The target is a bacterial protein containing the N-terminal domain of type II secretion system protein GspE.

Target sequence: MAVNLLLDLEKNEYISQTNVRLIEKFCSHWSVSAYHALLQTHMLTEHDLADAIAETYNIDRVYSFDKNDIDLSVLKKLTYADALKHQCCAPHRDEKGSYLVYIVDPTDTELMTFLNQHLDGYRLVVVDFTLISRSIEEAYPLELQLPSLASLEAGTK

Starting minibinder: DEEDDYDEIIKRMFRAAAANSDNGEAEKKVESIFDSQSFEEDPEAYRFVRSFFEFLLEFLREEEEEEEE

All structures and binding effects described here come from computer models, and none is an experimental finding.

According to the prediction, I10->R makes the binder worse at holding the target. I10, in the binder's first helix, has no steady contact, and arginine only grazes target Q40. Binder A18 also loses its packing on target M43. The starting design remains the reference, the best so far, and receives each new mutation until something beats it.

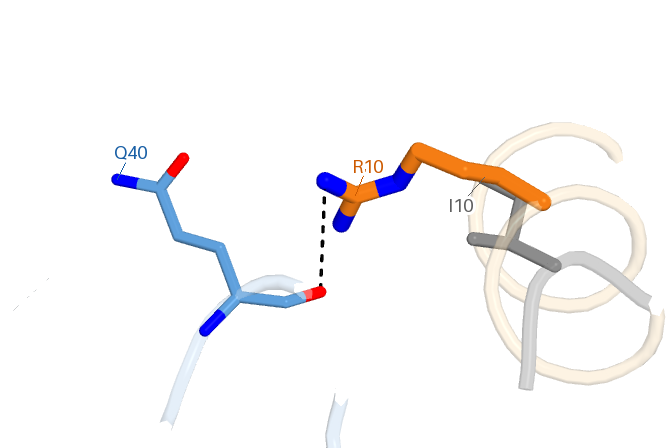
I10->R beside target Q40, with the old side chain in gray, the new one in orange and target residues in blue. Only one of the repeated predictions is pictured each time, with dashes for its possible hydrogen bonds; a bond that most other predictions lack is treated as absent in the text.

The E62->D variant, modelled in complex with the target, is seemingly a much weaker binder. Both acids form a salt bridge from the third helix to target K25, but binder E58 loses its packing on K25 and A18 leaves M43. The shorter aspartate may keep the bridge at the expense of the surrounding fit.

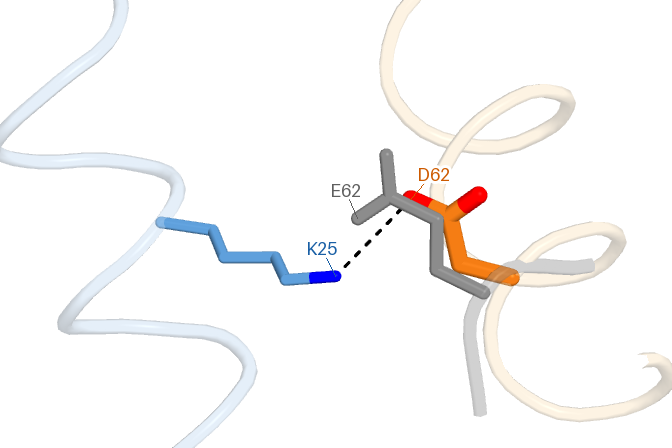
E62->D with target K25.

With E63->D, the predicted affinity falls sharply. Binder E63, also in the third helix, packs against target R21 and forms a salt bridge with it. The variant has no reliable pose. Since the charge is unchanged, glutamate's extra reach probably matters.

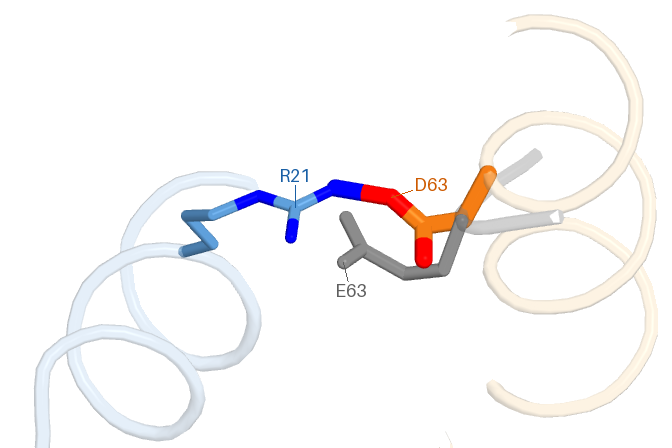
E63->D with target R21.

The binder with E58->W is predicted to fall far short of the reference. E58 lies against target K25, and with tryptophan the complex cannot be placed confidently. A bulky neutral ring is presumably a poor substitute for a flexible acid beside a lysine.

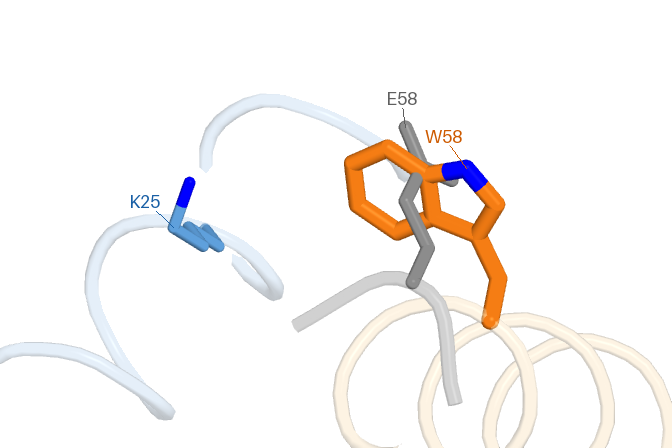
E58->W with target K25.

In the prediction, F14->Q + F52->A makes the binder much worse at holding the target. F14 in the first helix packs on target L22, F26 and T41, while F52 in the third packs on target F26 and W30. Removing both rings leaves the pose uncertain, plausibly through lost hydrophobic cover, though their effects cannot be separated here.

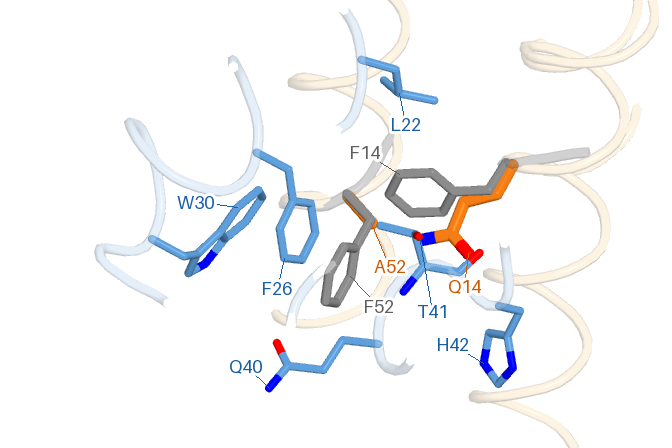
F14->Q + F52->A laid onto the reference pose, with target L22, F26, W30 and T41.

Modelled with the target, the F55->Y variant appears to bind far more weakly. Binder F55, in the third helix, nestles among target L22, K25, F26, H29 and W30. Tyrosine adds only a hydroxyl, yet no dependable pose emerges. The site may lack room or a hydrogen-bond partner for it.

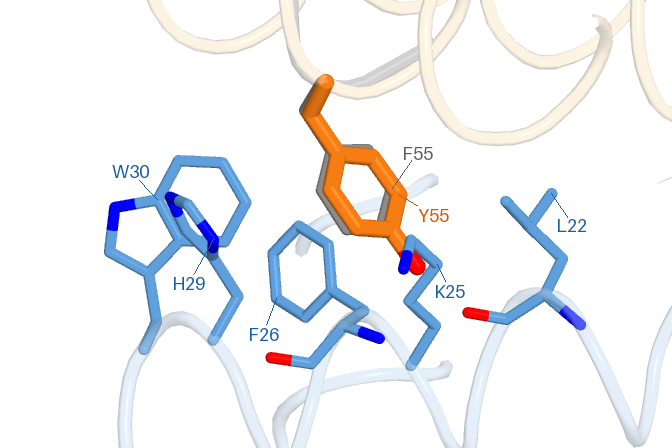
F55->Y laid onto the reference pose, with target L22, K25, F26, H29 and W30.

With F14->L, the computed affinity drops steeply. Leucine keeps this binder position hydrophobic, but the model no longer settles on a binding arrangement. Hydrophobicity alone seems unable to replace the flat ring against target L22, F26 and T41.

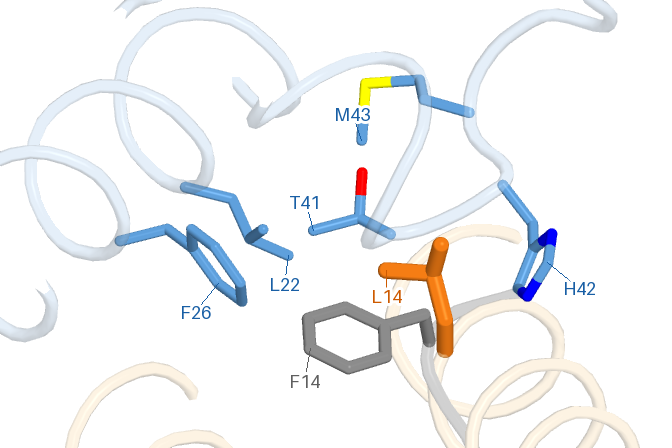
F14->L with target L22, F26 and T41.

The binder with F55->W is expected to underperform the reference by a wide margin. As with tyrosine, the pose becomes unreliable. Both replacements are larger and carry a polar group, which suggests that the site around target F26 and W30 closely fits phenylalanine.

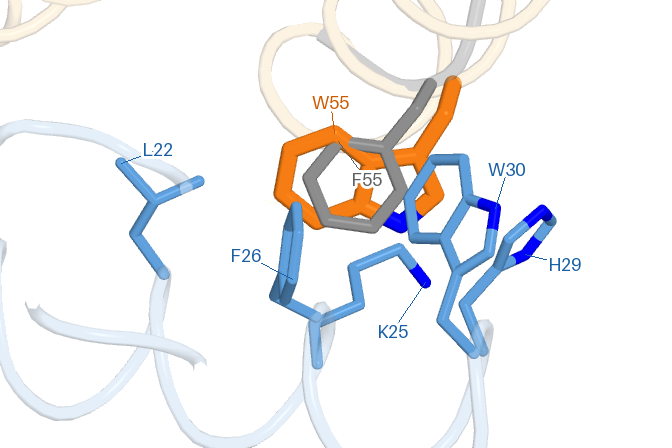
F55->W laid onto the reference pose, with target L22, K25, F26, H29 and W30.

According to the prediction, E41->D + E62->D greatly weakens the binder's hold. Binder position 41 sits in a loop and has no steady target contact with either acid. D62 again bridges to target K25, while the binder's A18 and E58 lose their packing. This repeats the losses of E62->D alone, making that mutation the likely cause.

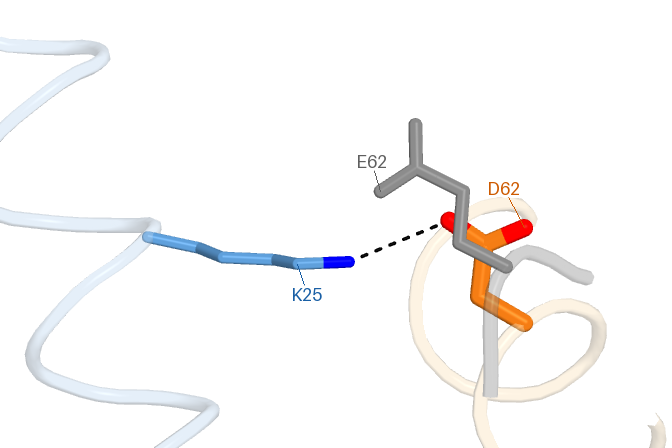
The E62->D mutation with target K25.

The K11->M variant is seemingly a much weaker binder in the modelled complex. K11, in the first helix, packs on H42 in a target loop. Methionine is similarly long but uncharged, and its pose is unresolved, so lysine may contribute more than its hydrocarbon stem.

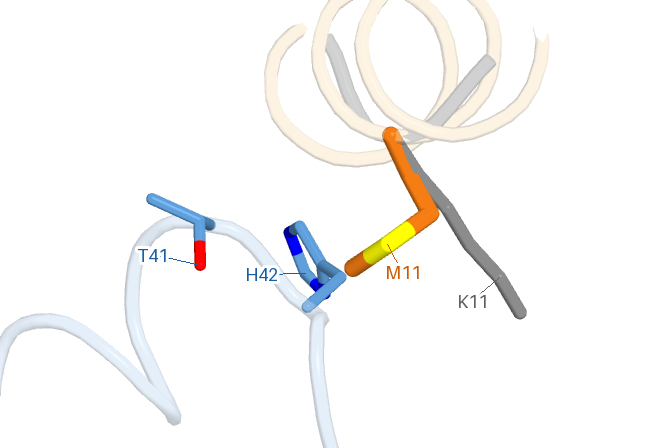
K11->M laid onto the reference pose, with target T41 and H42.

With K11->R + F14->Q, the predicted affinity falls. Binder R11 still packs on target H42. Q14 trades the ring's contacts for a hydrogen bond to the target T41 backbone and packing on M43. Binder D7 and I10 gain packing on this stretch of the target, while A18 and E58 lose theirs. The new contacts apparently fail to compensate, but neither mutation is tested alone.

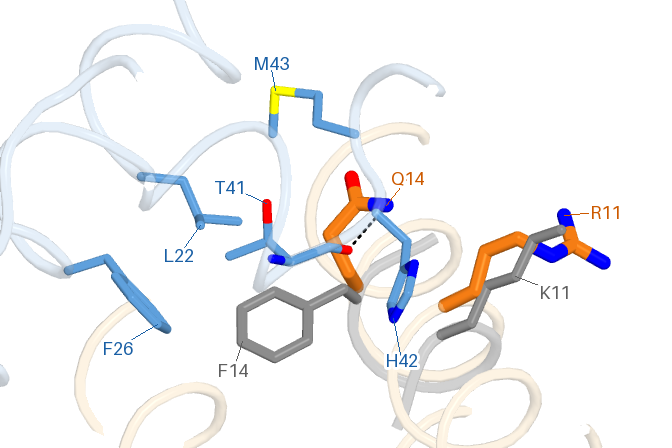
K11->R + F14->Q with target L22, F26, T41, H42 and M43.

The binder with S51->D + F59->M is predicted to trail the reference badly. In the third helix, S51 only brushes target W30, whereas F59 packs on target T18, R21, L22 and K25. No trustworthy pose remains. Losing the ring could be responsible, as could placing a charge beside W30.

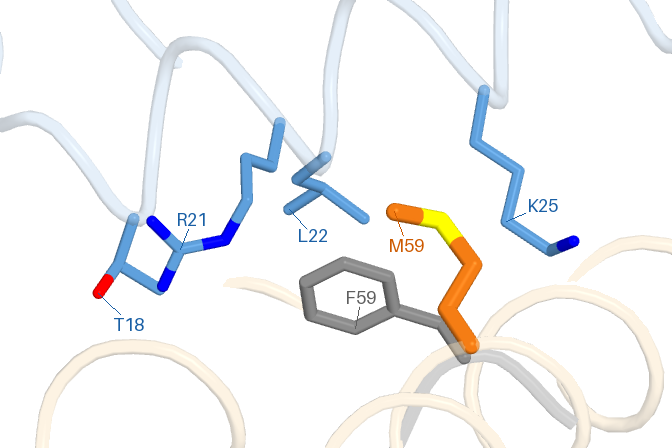
The F59->M mutation laid onto the reference pose, with target T18, R21, L22 and K25.

By the prediction, F59->L makes the binder far worse at holding the target. Leucine keeps target T18, R21 and L22 but loses K25, and the binder shifts. Its I10 and K11 now meet target W30 and F26, respectively, and its R15 hydrogen-bonds to the target Q40 backbone. Meanwhile K11 leaves H42, and binder F52 and F55 leave F26. The ring at 59 seems to help keep the whole interface in register.

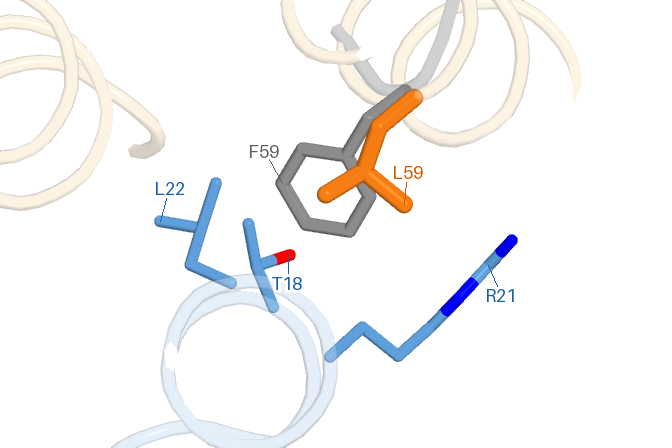
F59->L with target T18, R21 and L22, the old binder laid onto the new pose.

The E66->R variant, modelled in complex with the target, is seemingly a stronger binder. E66, near the end of the third helix, has no steady contact, whereas arginine packs against target R21. This brings like charges together, so simple charge pairing does not explain the gain. Arginines can stack, however, and nearby binder E63 may offset the repulsion. This design becomes the reference, and R66 is carried forward.

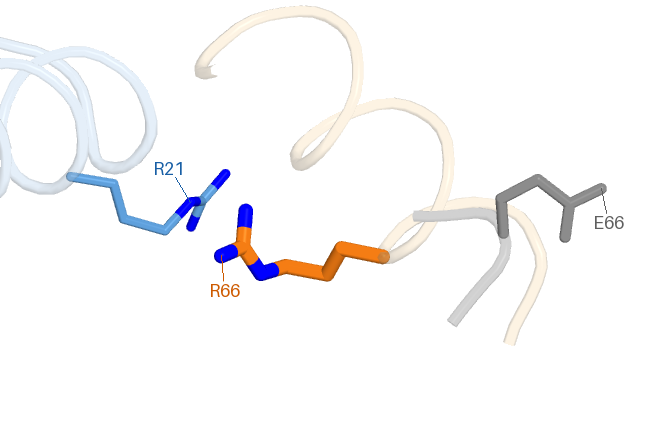
E66->R with target R21, the old binder laid onto the new pose.

With K11->L, the computed affinity falls a long way. Leucine still packs on target H42, and binder A18 loses target M43, a change that hardly explains so large a drop. Together with the methionine result, it suggests that a purely hydrophobic side chain is insufficient here.

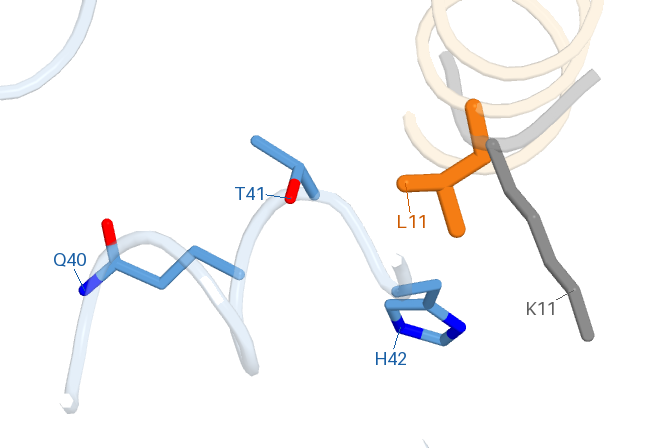
K11->L with target Q40, T41 and H42.

The binder with F52->S is predicted to underperform the reference. Phenylalanine packs on target F26 and W30, while serine makes only glancing contact with W30. The small polar side chain probably leaves this aromatic surface poorly covered.

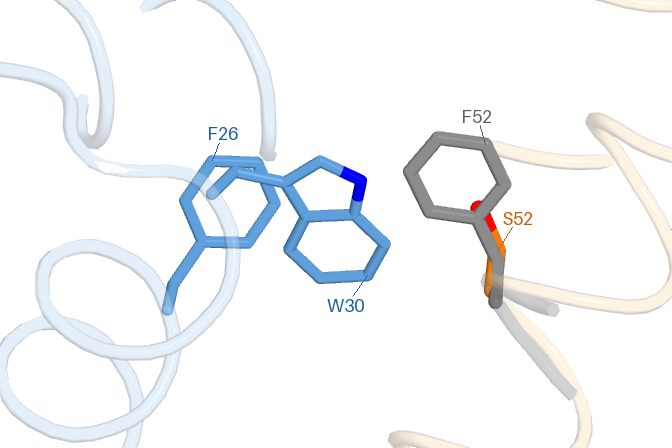
F52->S with target F26 and W30.

According to the prediction, K11->T + F55->W makes the binder much worse at holding the target. Both the lysine on target H42 and the phenylalanine beside target F26 and W30 are replaced, and the pose is uncertain. F55->W alone did the same to the starting design, so little can be concluded about threonine.

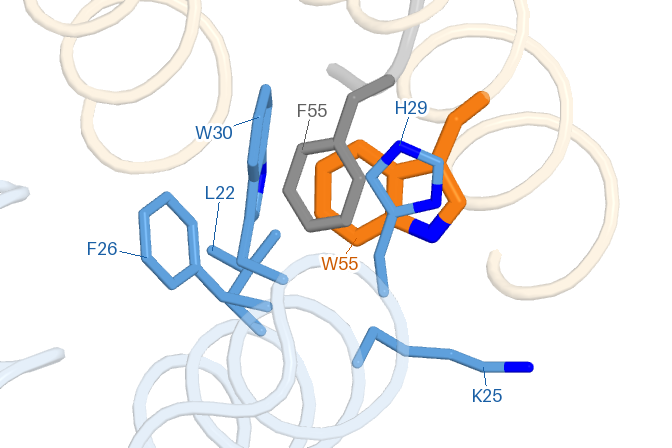
The F55->W mutation with target L22, K25, F26, H29 and W30.

Modelled with the target, the A17->V + A18->I variant appears to be a stronger binder. In the first helix, A17 has no steady contact and V17 lightly touches target L22. I18 packs on target M43, as alanine does, but offers more hydrophobic surface. Binder F14 loses target L22, and binder F52 loses target F26. Fuller packing near M43 may outweigh these losses, though neither mutation can be credited alone. Both are kept.

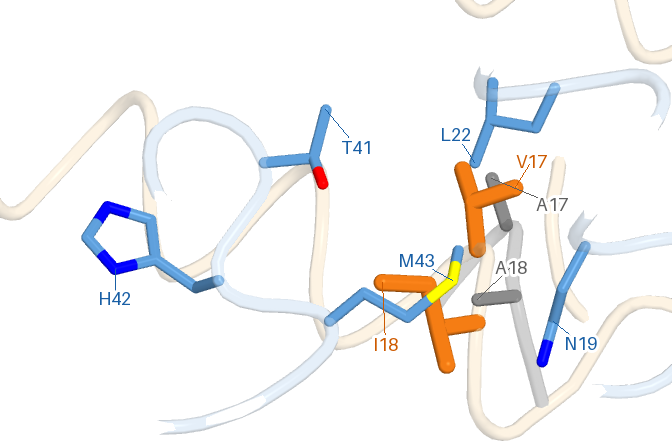
A17->V + A18->I with target L22 and M43.

The best design overall is therefore E66->R + A17->V + A18->I, which has a confidently modelled interface and is predicted to outbind the starting design.

Final sequence: DEEDDYDEIIKRMFRAVIANSDNGEAEKKVESIFDSQSFEEDPEAYRFVRSFFEFLLEFLREEEEREEE

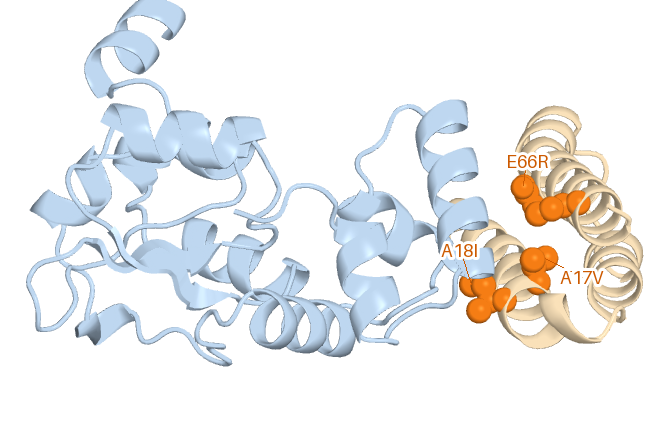
The final complex, with the target in pale blue, the binder in pale orange and side chains that differ from the start as orange spheres.

The predictions favor phenylalanines at binder positions 14, 52, 55 and 59, covering the target's helical surface around L22, F26 and W30. They favor glutamates at binder 58 and 62 for target K25 and at 63 for target R21, with arginine at 66 also lying against R21. At the target's loop, they prefer binder K11 on H42 and I18 on M43, the latter together with V17. They disfavor shortening E62 or E63, putting tryptophan at 58, enlarging F55, swapping the other interface rings for smaller side chains, making position 11 hydrophobic, and placing arginine at 10.